Q: How does a binder grip a surface that is crowded with acidic side chains and has hydrophobic patches at its edges? That is the problem posed by this site on a CheY chemotaxis protein, or CheY-like receiver domain, from Algoriphagus. The binder is a nanobody.

Target sequence: MQILLIEDDLLEQARFSQTLALLHFEIIIIHAEDGQEALDILTTAKTLPNLILLDLNMPRLNGIEFLKKIRTMPNLKLIPVVVFSTSTNLSDINSCYELGIASFIQKPFDHKLYKETVKSLINYWSIRTLHTITPK

Starting nanobody: QVQLVESGGGLVQPGGSLRLSCAASGFTFSEYGMNWYRQVPGQGLEWVTSIYISGSTYYADSVKGRFTVSRDNPKSTVSLQMNSLKPEDTGVYYCMARDVMKINGHHWGQGTQVTVSS

Backbone model:
């Protein structure tokens, strides 16, 4: 399984990767530090990710603007997006669901709860029937 | 081992031009986003421009219209054409390669000095 992690904070990128390693998950992670880099990765990828994990709080092309762009792109609009963010803003949550996210998950601060959350997320998406997306 | 070597810096008068080059080795160049940063005296490290894997380019407001970034994937080089240079452009210019498969996948060159002075 291949995940595009869109997260500008290097410590948060490390936290996610280290948690996958502690759980013994062999997941390929592609890192984007903003929405523009994420679009460049998605438009040039030989193999598209099975899942996008999106943090909303980014200084360039924010998460909602990123969602708007990929939902207009025929080969990218079906990739499931899970928002994984510290945000509790109800307006942002509603906007993301209107843009067709699969789930909105608030990022737990507690390390034990974070680990359990990541475990549940990976187990769920590993057993789902996913649309296979190959750029042509 | 990843290596980035900048060249083409020097002394130039205001309004002049320089072309910087960054030679890359130790990785598959076409799979990396490439960036230019500068350290201006009295300021920290400042982003100048990026050229992504797709070839799309982005510029800081302070250099738009004056600077042009390009890449030559067969030669593993990225170039920065700097026109209409100003004293404020004086600094050490760094090339940076972005490895999206790694946390903190930022590889830096040693820099080249650009001095814009009468």
């Amino acid at each position: 399984m291949q995940i595009l992690l869109i997260e500008d904070d290097l410590l948060e990128q490390a936290r996610f990767s280290q948690t996958l390693a502690l759980l013994h998950f062999e997941i390929i992670i592609i890192h984007a530090e903003d929405g523009q880099e994420a679009l460049d990765i998605l438009t040039t990828a030989k193999t598209l990710p099975n899942l996008i994990l999106l943090d909303l709080n980014m200084p360039r092309l924010n998460g909602i603007e990123f969602l708007k762009k990929i939902r207009t792109m025929p080969n990218l609009k079906l990739i499931p997006v899970v928002v994984f963010s510290t945000s509790t803003n109800l307006s942002d949550i509603n906007s993301c669901y209107e843009l067709g996210i699969a789930s909105f998950i608030q990022k737990p601060f507690d390390h034990k709860l974070y680990k359990e959350t990541v475990k549940s997320l990976i187990n769920y998406w590993s057993i789902r029937t996913l649309h296979t997306i190959t750029p042509k | 081992q990843v290596q980035l070597v900048e060249s083409g810096g020097g002394l130039v008068q205001p309004g002049g031009s320089l072309r910087l080059s960054c030679a890359a080795s130790g990785f598959t160049f076409s799979e990396y986003g490439m960036n230019w940063y500068r350290q201006v005296p009295g300021q920290g490290l400042e982003w100048v421009t990026s050229i992504y894997i797709s070839g799309s380019t982005y510029y800081a407001d302070s250099v738009k219209g004056r600077f042009t970034v390009s890449r030559d994937n067969p030669k593993s080089t990225v170039s920065l054409q700097m026109n209409s240079l100003k004293p404020e452009d004086t600094g050490v210019y760094y090339c940076m390669a972005r490895d999206v498969m790694k946390i903190n996948g930022h590889h830096w060159g040693q820099g080249t000095q650009v001095t814009v002075s009468s």

A: Burying a carboxylate costs it its water, so the binder has to offer hydrogen bonds or positive charge in return. The target's acidic residues here are E33 and D34 in a loop and E37 and D40 on a helix, while its L10, A14, I30 and I41 provide nonpolar surface. Every structure and outcome we discuss comes from computation, with no measurement behind it. Numbering runs sequentially along each chain, without an antibody scheme.

Q: The first trial is Y52L, in the binder's CDR2. The tyrosine rests against the target's Q36 and D40. What does leucine do?

A: It is expected to hurt, and the starting design stays. The variant has no reliable placement on the target, so its contacts are unknown. Leucine probably fills this polar spot less well than a broad ring with a hydroxyl.

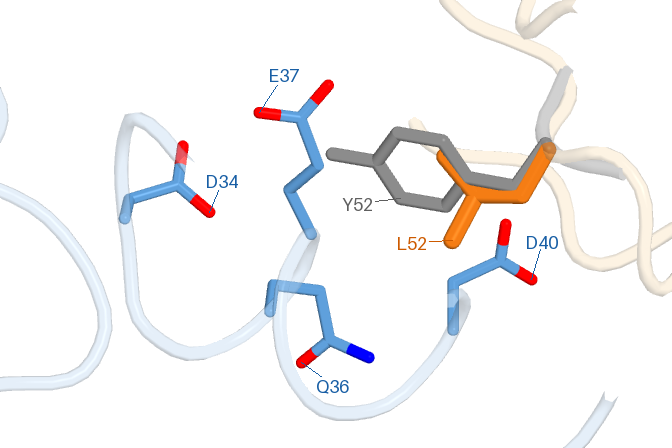
Y52L laid onto the earlier pose near target D34, Q36, E37 and D40, with the old side chain gray, the new one orange and target residues blue. Throughout, dashed lines are the polar contacts of just the one model drawn; the text follows the consensus of the predictions, so the two can differ.

Q: Binder S54 hydrogen-bonds to the target's D40 through both its backbone and its side chain. What about S54T?

A: Predicted affinity falls, and the change is dropped. The complex is too uncertain to show new contacts. Threonine keeps the hydroxyl, but its extra methyl may disturb the local geometry.

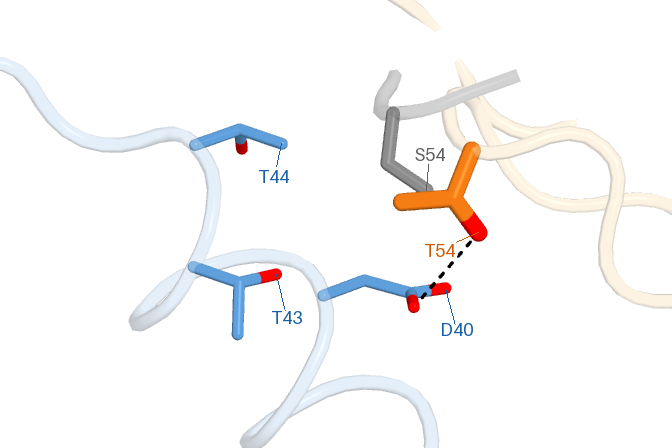
S54T beside target D40, T43 and T44.

Q: In CDR3, I103 lies against Q13 and A14 on a target helix. How does I103R fare?

A: The predicted effect is negative, so isoleucine stays. No dependable binding arrangement emerges. Although the target has many acids, this residue faces an uncharged patch, where arginine may lose water without finding a partner.

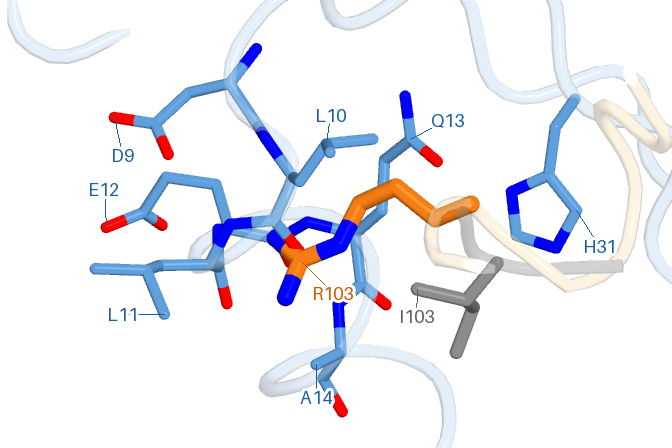
I103R laid onto the earlier pose, near target L10, Q13, A14 and H31.

Q: Binder V100 touches the target's I30 and I41 and makes a backbone-to-backbone hydrogen bond with its H31. What happens with V100E?

A: The variant is predicted to bind worse and is set aside. Its position on the target is unresolved. A carboxylate plausibly suits neither the two isoleucines nor the negative charge of the target's nearby E37.

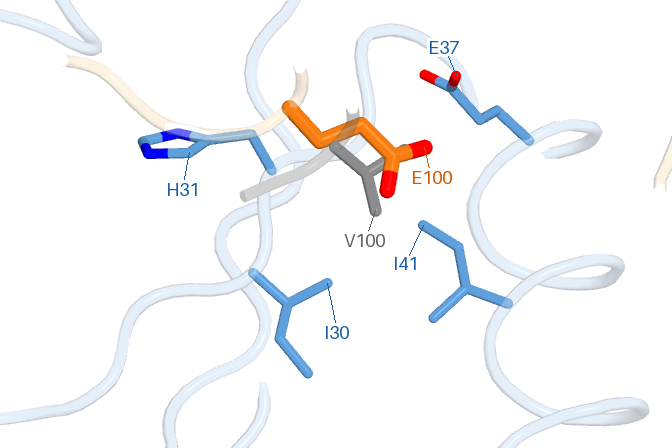
V100E laid onto the earlier pose, with target I30, H31, E37 and I41.

Q: Back in CDR2, I53 hydrogen-bonds through its backbone to target D40 and leans on T44. What does I53V do?

A: The modelled interaction gets stronger, and this becomes the best design so far. Valine keeps both contacts with one carbon fewer. The contacts therefore do not explain the gain.

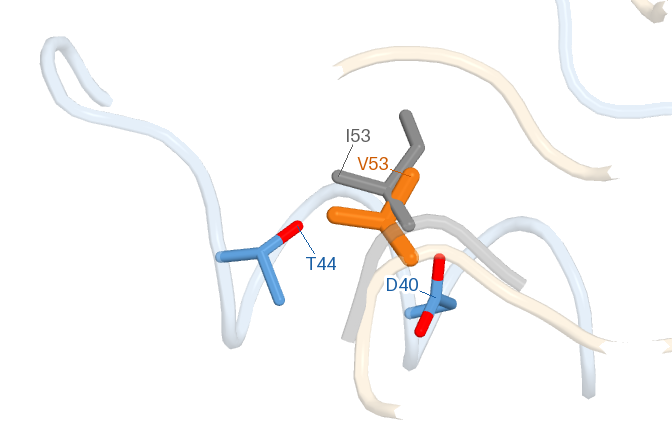
I53V next to target D40 and T44.

Q: The binder's G33, in CDR1, has no persistent contact with the target. What comes of G33R?

A: Predicted affinity rises, and the arginine is carried forward along with V53. It forms salt bridges with the target's E33 and E37, which the binder's R98 already engages in the starting design. The likely benefit is a long, positive side chain reaching the acidic cluster from a previously unused position.

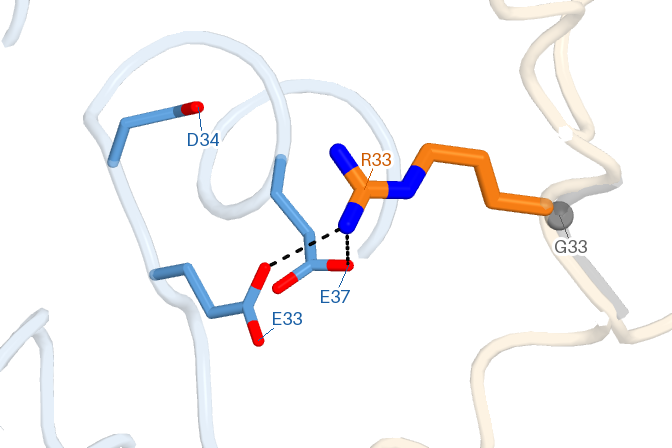
G33R with target E33, D34 and E37.

Q: The next trial is S54R, replacing the serine that hydrogen-bonds twice to target D40. How does arginine do there?

A: The predicted effect is strongly negative, so serine stays. The variant cannot be placed with confidence. In this design the short serine's bonds may help position CDR2, and an opposite charge near D40 seems to be no substitute.

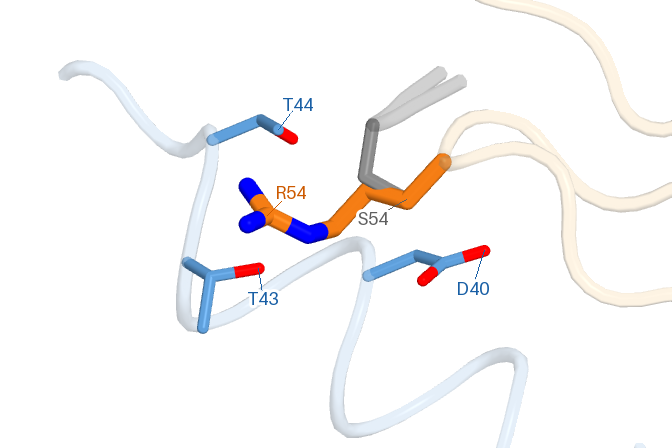
S54R near target D40, T43 and T44.

Q: And R33N, where the binder's arginine pairs with the target's E33 and E37?

A: Predicted affinity falls sharply, and R33 is retained. There is no trustworthy model of the new contacts. Asparagine can donate hydrogen bonds but is short and neutral. Since glycine also does worse than arginine, charge and reach probably both matter here.

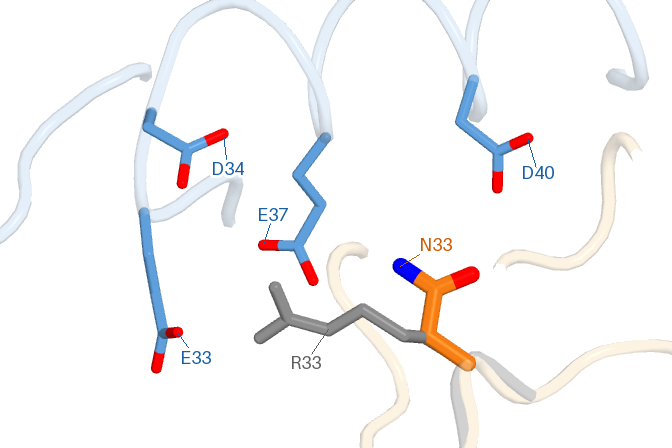
R33N laid onto the earlier pose, with target E33, D34, E37 and D40.

Q: M101, in CDR3, only grazes the target strand from I28 to H31. What is the result of M101G?

A: It is expected to help, and G101 joins V53 and R33 in the best design so far. The glycine makes a backbone-to-backbone hydrogen bond with target H31, the kind of bond V100 makes in the starting design.

Contacts shift elsewhere too. Binder R33 gains a salt bridge with target D34, though it also comes close to the like charge of target R60, and the framework's W47 now touches R60. In CDR2, Y52 loses its contact with target D40, V53 leaves T44, and S54 loses its backbone bond to D40. Glycine's small size and flexibility may let the loop meet the strand differently, bringing the binder further onto the acidic loop.

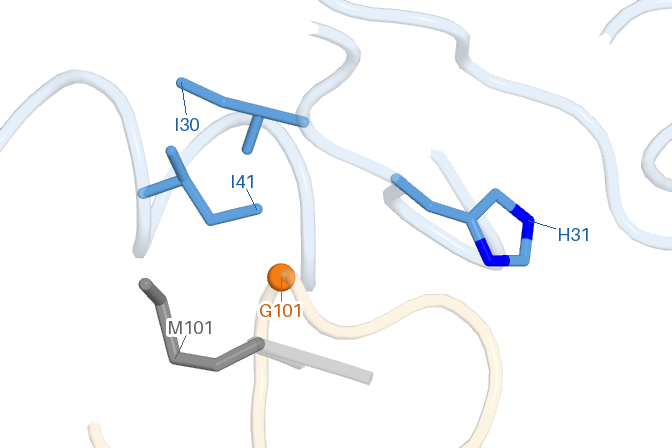
M101G, with the old binder laid onto the new pose, near target I30, H31 and I41.

Q: With that glycine bonded to the backbone of target H31, what does G101F give?

A: The modelled interaction gets weaker, so glycine stays. The phenylalanine lies against the target's I28 and I30. Binder V100 again touches I30 and bonds to H31, and Y52 returns to D40. However, R33 loses its bridge to target D34 and moves away from R60, as does W47. The bulk seems to undo much of the previous shift, and the added hydrophobic contact apparently does not compensate.

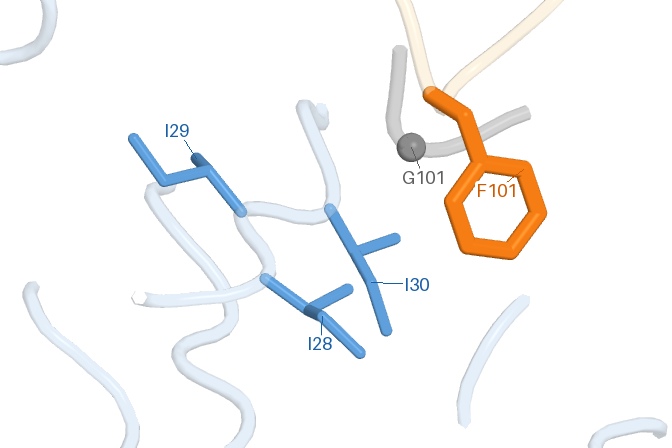
G101F, with the old binder laid onto the new pose, beside target I28, I29 and I30.

Q: In the best design so far, binder Y52 hydrogen-bonds to the target's D34 and R60 and lies against both, as well as Q36 and E37. What about Y52V?

A: It is predicted to bind far worse and is not kept. Valine makes no lasting contact, and the binder sits differently on the target. Together with the leucine result, this suggests that an aliphatic side chain cannot replace tyrosine's reach, flat surface and hydroxyl.

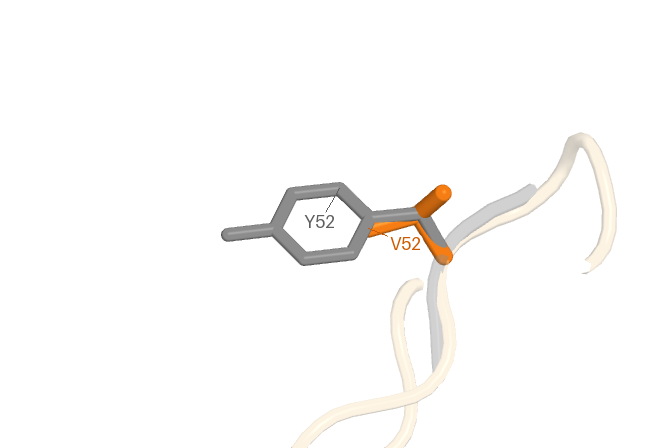
Y52V, with the old binder laid onto the new pose and no target residue close enough to be drawn.

Q: CDR2's Y58 hydrogen-bonds to target Q36 and rests against Q36 and R60. How does Y58K turn out?

A: The predicted loss is large, so this tyrosine stays as well. Lysine finds no stable contact, and binder Y52 also loses its hydrogen bond and packing with target R60. The two rings may support each other around that arginine, whose positive charge would tend to repel a lysine.

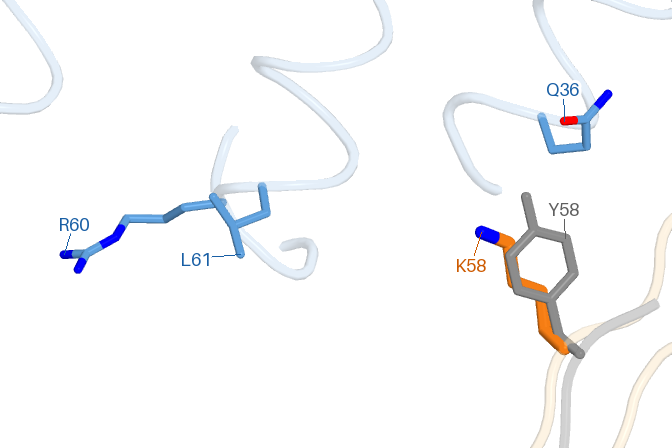
Y58K with target Q36, R60 and L61.

Q: Binder I103 now touches only the target's Q13. What does I103F do?

A: The predicted effect is positive, making this the best design so far. Phenylalanine contacts the target's L10, Q13, A14 and H31, spanning helix and strand. A broad nonpolar ring probably covers this patch better than isoleucine, without the charge that arginine brings.

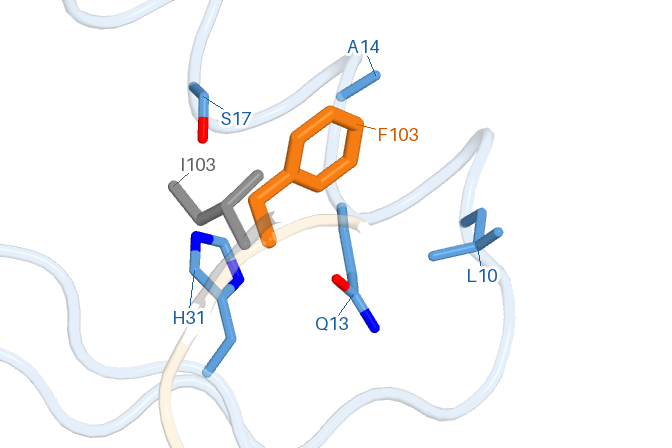
I103F among target L10, Q13, A14, S17 and H31.

Q: With F103 in place, binder G101 still bonds to the backbone of target H31. How does G101F fare in this setting?

A: Predicted affinity drops steeply, and glycine is retained. This time the ring touches target I41, and the backbone bond from position 101 is gone. Binder R98 also loses its hydrogen bond to the H31 backbone, and F103 loses contact with target L10. The ring finds hydrophobic partners in both trials, but each time it seems to displace more valuable contacts.

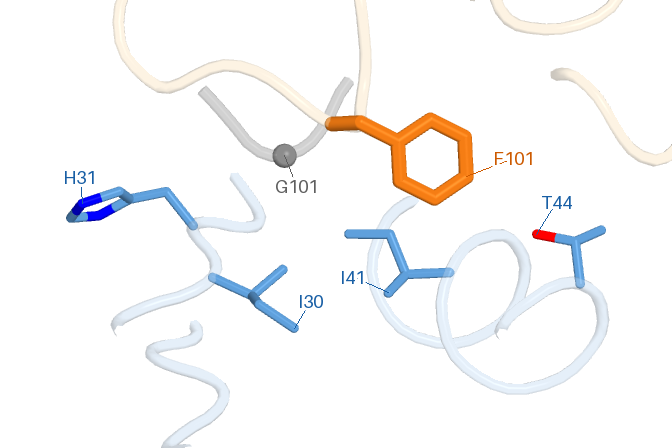
G101F near target I30, H31, I41 and T44.

Q: Binder S54 now holds target D40 through its side chain alone. What does S54R do here?

A: Predicted affinity is about unchanged, and serine stays. Arginine gives up the hydrogen bond to D40, lies against the target's D40 and T43, and hydrogen-bonds to T43, which may be an even exchange. The same change carries a large predicted penalty earlier, perhaps because CDR2 then depends more on D40. The design has since acquired both G101 and F103, so neither can be singled out for the new tolerance.

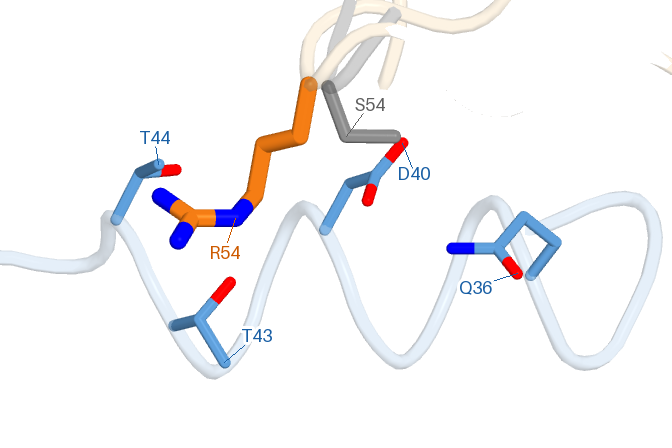
S54R with target Q36, D40, T43 and T44.

Q: Which design comes out best overall?

A: The one carrying G33R+I53V+M101G+I103F. It is predicted to bind far better than the starting nanobody, and its interface is modelled with confidence.

Final nanobody: QVQLVESGGGLVQPGGSLRLSCAASGFTFSEYRMNWYRQVPGQGLEWVTSIYVSGSTYYADSVKGRFTVSRDNPKSTVSLQMNSLKPEDTGVYYCMARDVGKFNGHHWGQGTQVTVSS

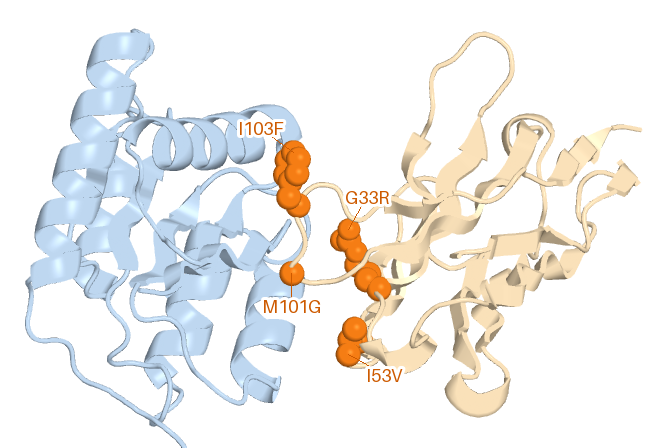
The whole final complex, with the target pale blue, the binder pale orange and the side chains that differ from the start as orange spheres.

Q: What does this target want from a binder?

A: The predictions favor long, positive side chains aimed at the acidic cluster. Binder R33 bridges to the target's E33, D34 and E37, and R98 to E33 and E37. Beside them, they favor tyrosines at binder positions 52 and 58, which combine packing and hydrogen bonding around the target's D34, Q36 and R60.

In CDR3, they favor a nonpolar residue at 100 against target I41, glycine at 101 for backbone pairing with H31, and an aromatic ring at 103 over L10, Q13 and A14. Binder N104 and H106 also touch target L10, with H106 bonding to E33, though no trial tests these two or R98. Valine is preferred to isoleucine at binder position 53 for unclear reasons, and neither alternative improves on serine at 54.

The predictions argue against aliphatic replacements for the binder's Y52, a short neutral residue at 33, an acid at 100 and bulk at 101. They also discourage adding positive charge simply because the site is acidic. It is expected to help where it reaches the carboxylate cluster, and to hurt at 58, beside the target's R60, or at 103, over the uncharged patch.